# Designing a minibinder for a Streptomyces DUF6205 family protein

The target is a DUF6205 family protein from Streptomyces.

Target sequence: MGYESRWSGEVQIDPPLTWAEIKNSPISFTDLKLRLDETVEDTATGQVRTITASAIMPLTTEAYNGYAIEEEVTAFAETYSATHTLAGRIQARGPEGDLWAYSVDGPSVTRIEPTLTWPDRHDAPAFNAERVLRDYAEQLAASPEPDAGAWADALKWAADRIRGGHLSIYANRDFVKRFAVNPYPNEPQ

Starting binder: MIIYRRRLIGVLSRDDDELRDIQENYEPSIVTVNGDTVRAYRNPDTGRYVYVLDLDDDDYLLIFAE

In silico complex, binder last:
Amino acid sequence: MGYESRWSGEVQIDPPLTWAEIKNSPISFTDLKLRLDETVEDTATGQVRTITASAIMPLTTEAYNGYAIEEEVTAFAETYSATHTLAGRIQARGPEGDLWAYSVDGPSVTRIEPTLTWPDRHDAPAFNAERVLRDYAEQLAASPEPDAGAWADALKWAADRIRGGHLSIYANRDFVKRFAVNPYPNEPQ
Amino acid sequence: MIIYRRRLIGVLSRDDDELRDIQENYEPSIVTVNGDTVRAYRNPDTGRYVYVLDLDDDDYLLIFAE
Repeated sequence: MGYESRWSGEVQIDPPLTWAEIKNSPISFTDLKLRLDETVEDTATGQVRTITASAIMPLTTEAYNGYAIEEEVTAFAETYSATHTLAGRIQARGPEGDLWAYSVDGPSVTRIEPTLTWPDRHDAPAFNAERVLRDYAEQLAASPEPDAGAWADALKWAADRIRGGHLSIYANRDFVKRFAVNPYPNEPQ
Repeated sequence: MIIYRRRLIGVLSRDDDELRDIQENYEPSIVTVNGDTVRAYRNPDTGRYVYVLDLDDDDYLLIFAE
């Protein structure tokens, strides 16, 4: 049906959500749980109990689909980032060994992936991405388009950074999109 | 003075059977949290408490020690 992944991590909430915010939350929390802190104290006016929420976390560390996590973390960040500092990531390991995470910085939730490099710079993912960019740069170098040379230089620059271990294969796809490079420069335009 | 602090987990539920099971097998109590009345239930076998916070749309938040 879908992939079951193992989830971990948390998004910390500072200051914690108040009890009123917990009660009135518009978030469904289908695939997440709250870390709560309970304080009971004697005061001059009697015993006071407070409960606040200091984090959101995956519902379980056992494998489960968790398909609502991105949506719920995104809604959470949009709802509470104006009055709370939200920081952290919730990360997944898929059944095929793929790794990704949802990183929270203010109101924004970003899907990120870890980088793995070998000291000899022959990592298979980085090597494949480097080759793809160099192939595109070669195609652009042969293109008659006015700016193709500059784009070819930009792709070579990115490929050199991958060889040096500065970019991951997944970030490279976003980098290529950012430069708006045509991957088939020899085709009729 | 602080009597105690503890870590709890809050999990959303819509399972009426789960709530009914708690209500039938646990010892009911009433607690106040920040001035709000909250239902609490003590598991007689373990001594652990579950708080039940009613939410909109017939949802509730189960709050317990992990």

All structures and binding outcomes here are computed predictions, not measurements.

## Trial 1: Ile9 to Val

Q: What does Ile9 to Val do in the binder's first strand?

A: It is expected to help, and the variant becomes the parent for subsequent trials. Both side chains rest against target Lys33, while binder Leu12 gains contact with target Ser28. The smaller valine may let the strand settle differently.

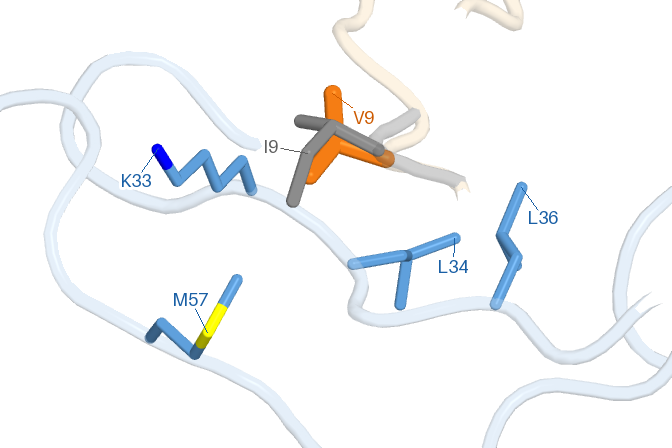
Ile9 to Val beside Lys33, Leu34, Leu36 and Met57, with the old side chain gray, the new one orange and target residues blue. Throughout, dashed lines are the polar contacts of just the one model drawn; the description keeps to bonds found in a majority of the models.

## Trial 2: Ile3 to Thr

Q: How does Ile3 to Thr fare, earlier in that strand?

A: The mutation is predicted to weaken binding. Isoleucine forms a backbone hydrogen bond with target Val40 and nestles against Val40, Glu41, Asp42 and Gln47. Threonine only grazes this stretch, and binder Tyr4 loses its hydrogen bond to target Arg49. Disturbed strand pairing is a likely cause.

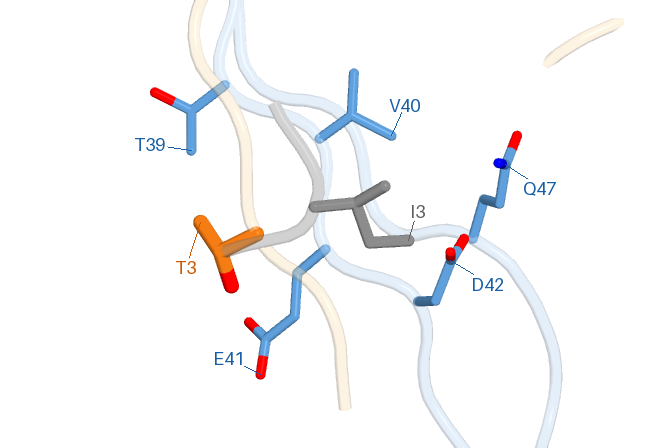
Ile3 to Thr with target Thr39 through Asp42 and Gln47.

## Trial 3: Arg6 to Lys

Q: What follows from Arg6 to Lys, also in the first strand?

A: It is predicted to be harmless. Lysine gives up arginine's salt bridge and side-chain contact with target Glu38 but retains the backbone hydrogen bond. The bridge therefore seems dispensable, at least while the positive charge remains. The parent keeps arginine.

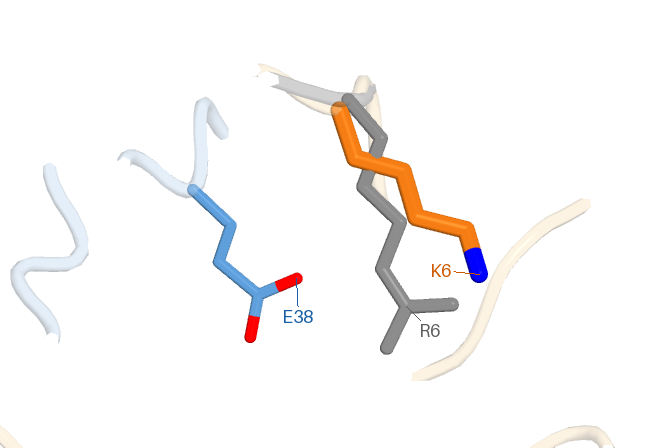
Arg6 to Lys beside target Glu38.

## Trial 4: Leu8 to Phe

Q: And Leu8 to Phe, further along the strand?

A: This is expected to hurt badly. Leucine hydrogen-bonds through its backbone to target Leu36 and lies against Glu38; the variant has no reliable placement on the target. A rigid aromatic ring may be too bulky where the strands meet.

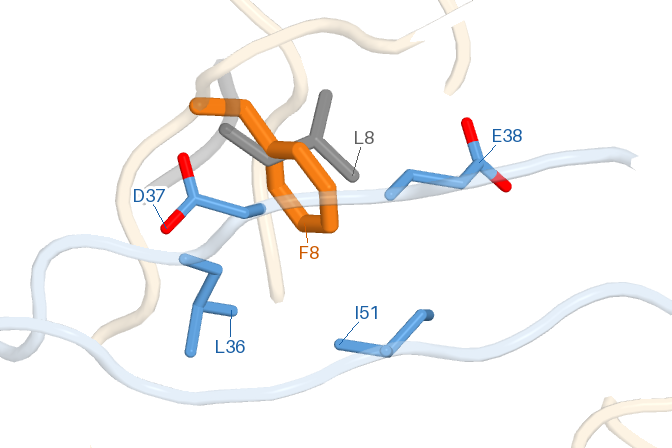
Leu8 to Phe near target Leu36, Asp37, Glu38 and Ile51.

## Trial 5: Ile3 to Asn

Q: How does Ile3 to Asn compare with the parent?

A: Predicted affinity is about the same, and isoleucine stays. Asparagine loses contact with target Glu41 and Gln47 but preserves the Val40 backbone bond and adds a hydrogen bond to Asp42. Taken with threonine, this suggests that pairing matters more here than hydrophobicity.

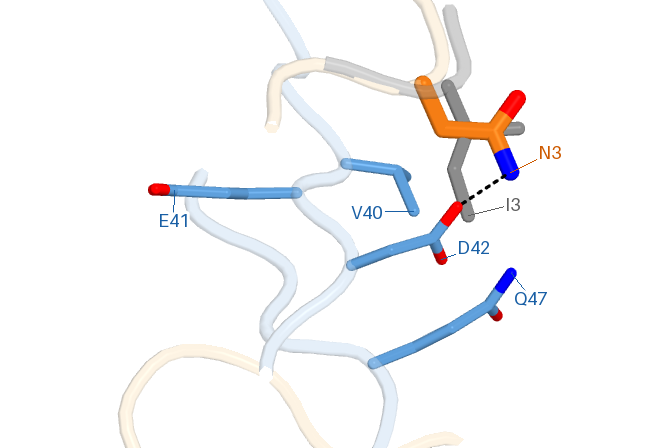
Ile3 to Asn with target Val40, Glu41, Asp42 and Gln47.

## Trial 6: Val9 to Leu

Q: What happens with Val9 to Leu?

A: The prediction comes out about level, so valine remains. Leucine touches target Lys33, as valine does. Since leucine is as large as the original isoleucine, size alone cannot explain valine's earlier advantage.

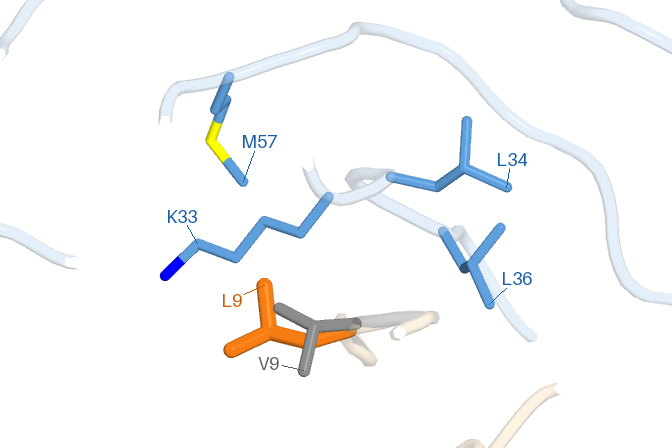
Val9 to Leu near target Lys33, Leu34, Leu36 and Met57.

## Trial 7: Tyr4 to Glu and Asn34 to Asp

Q: What comes of combining Tyr4 to Glu, in the first strand, with Asn34 to Asp, in a loop?

A: The pair is predicted to be harmless, though neither mutation is kept. Glu4 still pairs with target Val40 but lacks tyrosine's hydrogen bond to Arg49. Asp34 loses asparagine's bond to the target Ile51 backbone, while retaining its backbone bond to Arg49 and contact with Trp19 and Thr50. Added negative charge near Arg49 might offset the losses.

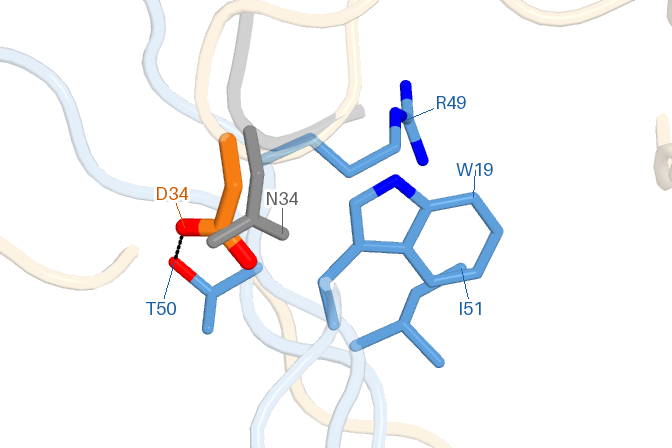
Asn34 to Asp with target Trp19, Arg49, Thr50 and Ile51.

## Trial 8: Val11 to Arg and Thr32 to Glu

Q: What about Val11 to Arg in the first strand, with Thr32 to Glu in the second?

A: Little change in affinity is expected, and the parent stands. Arginine contacts target Leu59 as valine does, perhaps through its hydrocarbon stem. Position 32 only brushes target Arg49 either way. Elsewhere, gains and losses may balance: binder Asp36, for example, trades its hydrogen bond to target Trp19 for simple contact.

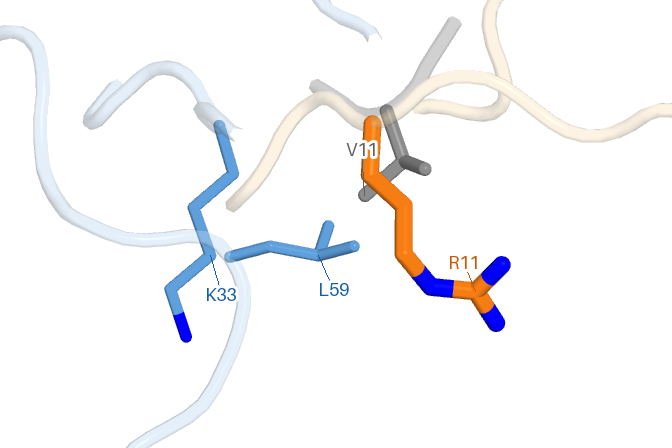
Val11 to Arg near target Lys33 and Leu59.

## Trial 9: Leu53 to Asn

Q: What is the effect of Leu53 to Asn, in the fourth strand?

A: It is predicted to be very harmful. Leucine sits against Trp19 and Lys23 of a target helix, whereas the variant yields no dependable complex. A polar amide is probably a poor partner for the tryptophan ring and lysine's hydrocarbon chain.

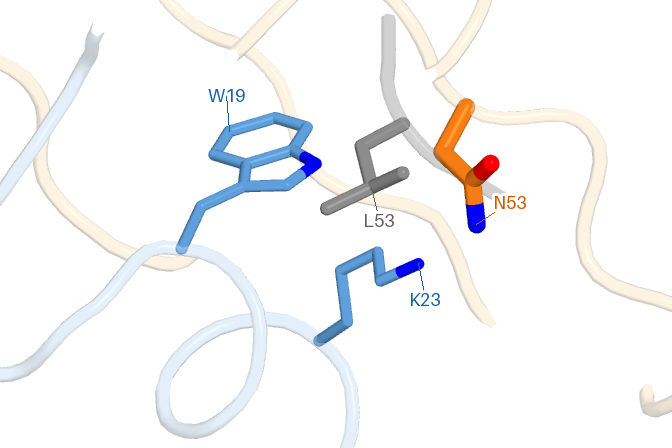
Leu53 to Asn, overlaid on the parent's pose, with target Trp19 and Lys23.

## Trial 10: Arg6 to Gln and Leu55 to Asn

Q: How does the binder respond to Arg6 to Gln plus Leu55 to Asn, in the fourth strand?

A: It falls far behind in the prediction, with its position uncertain. In the parent, Arg6 engages target Glu38 and Leu55 touches target Lys23. Lys6 manages without the salt bridge, so lost positive charge or lost hydrophobic character at 55 seems a likelier cause. This trial cannot separate them.

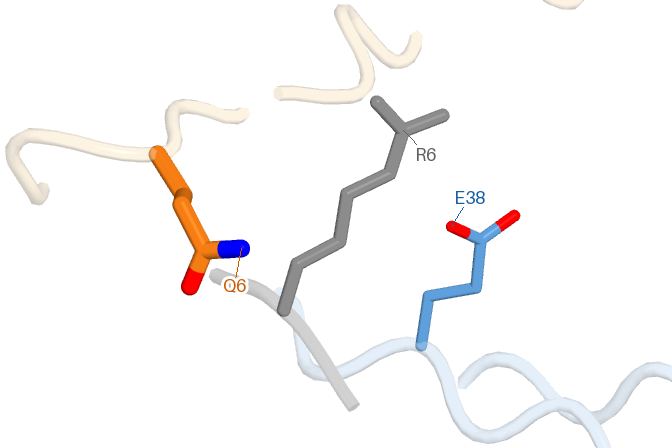
Arg6 to Gln, overlaid on the parent's pose, beside target Glu38.

## Trial 11: Asn34 to Tyr and Ile63 to Met

Q: Where does Asn34 to Tyr lead when joined by Ile63 to Met, in the fifth strand?

A: Together they are expected to reduce affinity sharply, and no convincing binding arrangement emerges. Both original residues touch target Trp19; Asn34 also bonds to the Arg49 and Ile51 backbone, and Ile63 meets Leu36. Tyrosine may crowd the loop, or flexible methionine may fit less snugly.

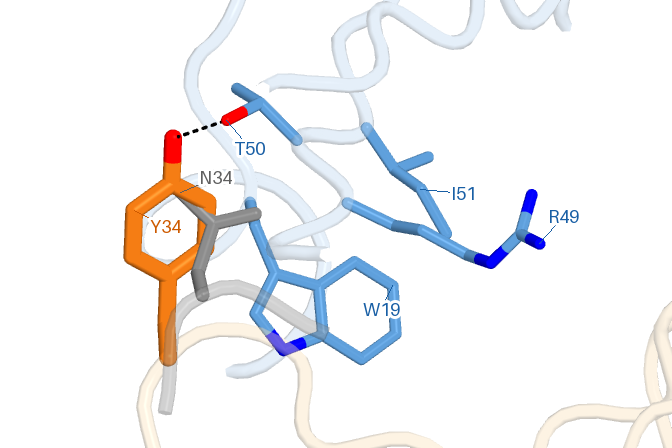
Asn34 to Tyr with target Trp19, Arg49, Thr50 and Ile51.

## Trial 12: Leu8 to Phe and Ile63 to Phe

Q: What if Leu8 to Phe is paired with Ile63 to Phe?

A: Binding is predicted to weaken greatly, without a trustworthy structure for the complex. The rings replace aliphatic side chains that meet target Glu38 (Leu8) and Trp19 and Leu36 (Ile63). Phe8 is already very harmful alone, so this says little about Phe63.

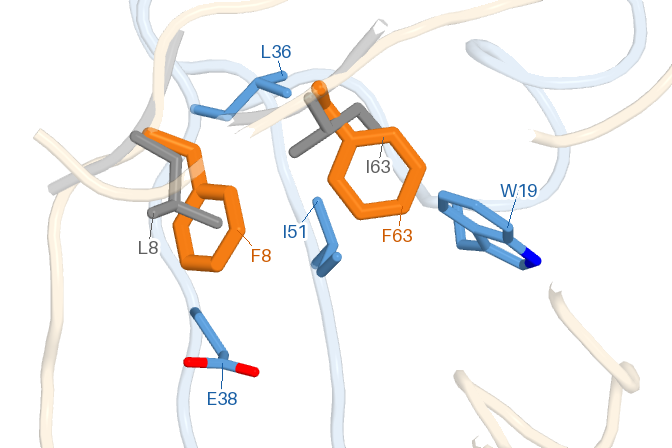
Leu8 to Phe and Ile63 to Phe with target Trp19, Leu36, Glu38 and Ile51.

## Trial 13: Leu12 to Val and Thr32 to Glu

Q: How does Leu12 to Val, in the first strand, fare alongside Thr32 to Glu?

A: The pair comes out ahead in the prediction and becomes the parent. Leucine touches target Ser28, whereas valine meets Phe29, a plausibly better hydrophobic partner. Glu32 still only skims target Arg49, and binder Leu55 leaves target Lys23. Neither mutation is tried alone, so the credit stays with the pair.

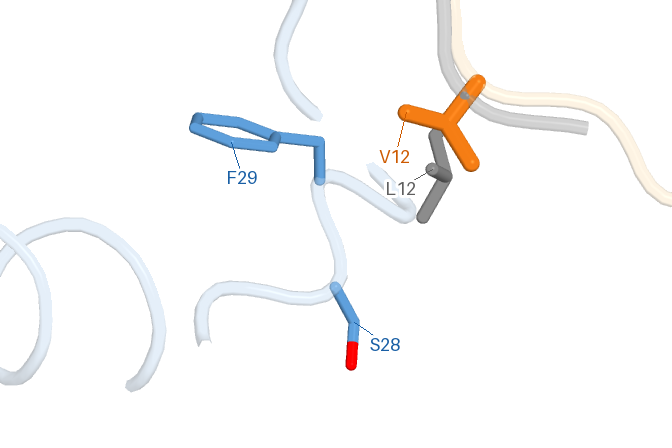
Leu12 to Val beside target Ser28 and Phe29.

## Trial 14: Arg5 to Leu and Glu66 to Phe

Q: What results from Arg5 to Leu in the first strand, with Glu66 to Phe at the C terminus?

A: The combination is expected to hurt. Leucine preserves arginine's contact with target Thr39, but phenylalanine loses glutamate's salt bridge to target Lys33 and finds no stable partner. That loss may be responsible, although removing positive charge beside an acidic target strand could also contribute.

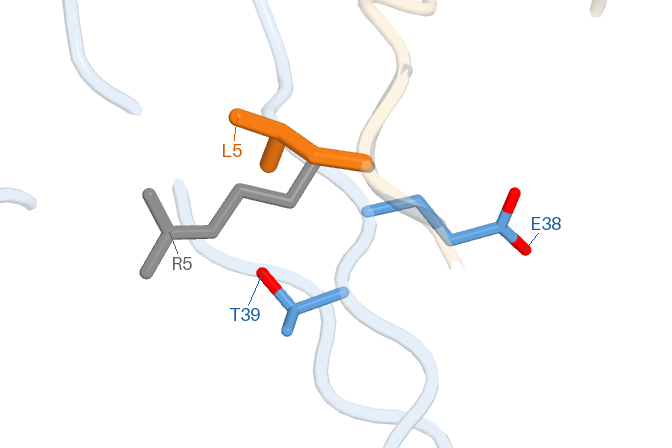
Arg5 to Leu near target Glu38 and Thr39.

## Trial 15: Val38 to Tyr and Leu53 to Pro

Q: What does Val38 to Tyr, in the third strand, do together with Leu53 to Pro?

A: The variant lands far behind in the prediction and cannot be placed with confidence. Both original residues contact target Trp19, and Leu53 also reaches Lys23. Tyrosine may crowd the tryptophan, while proline, lacking a backbone NH, may disrupt the binder's sheet. Either could suffice.

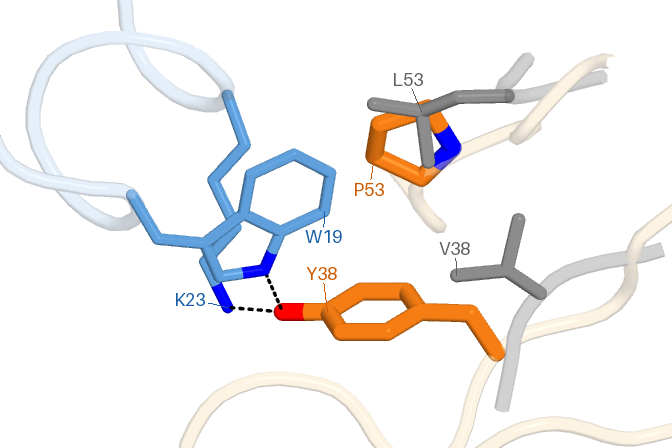
Val38 to Tyr and Leu53 to Pro with target Trp19 and Lys23.

## What the target wants from a binder

The best design carries Ile9 to Val, Leu12 to Val and Thr32 to Glu. It is predicted to bind more strongly than the starting binder, with a confidently modelled interface.

Final binder: MIIYRRRLVGVVSRDDDELRDIQENYEPSIVEVNGDTVRAYRNPDTGRYVYVLDLDDDDYLLIFAE

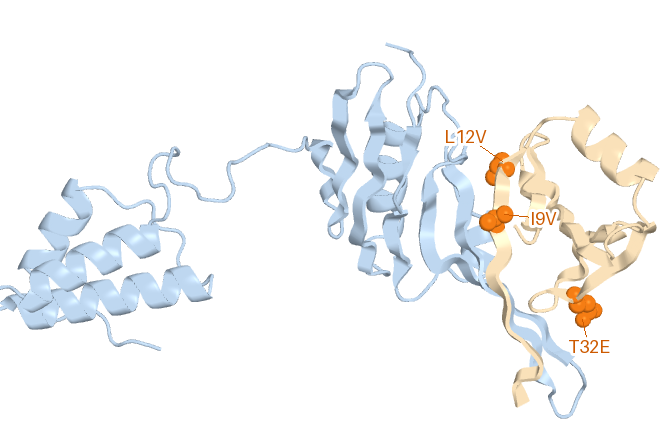
The final complex, with the target pale blue, the binder pale orange and mutated side chains as orange spheres.

The predictions favor a binder strand that pairs through the backbone at positions 1, 3, 4, 6, 8 and 10 with the target's Leu34 to Asp42 stretch. Position 3 accepts isoleucine or asparagine, position 6 arginine or lysine, and position 9 valine or leucine. Val12 against target Phe29 is favored in combination with Glu32.

Around target Trp19, the favored design keeps aliphatic Val33, Val38, Leu53 and Ile63, with compact asparagine at 34, where aspartate also appears tolerated. It retains salt bridges from binder Arg7, Asp36 and Glu66 to target Asp37, Lys23 and Lys33, respectively, though their individual worth is untested.

The clearest things to avoid, according to the predictions, are threonine at 3, phenylalanine at 8 and asparagine at 53. Aromatic rings at 34, 38, 63 or 66, proline at 53 and asparagine at 55 also warrant caution, but that evidence comes only from paired mutations.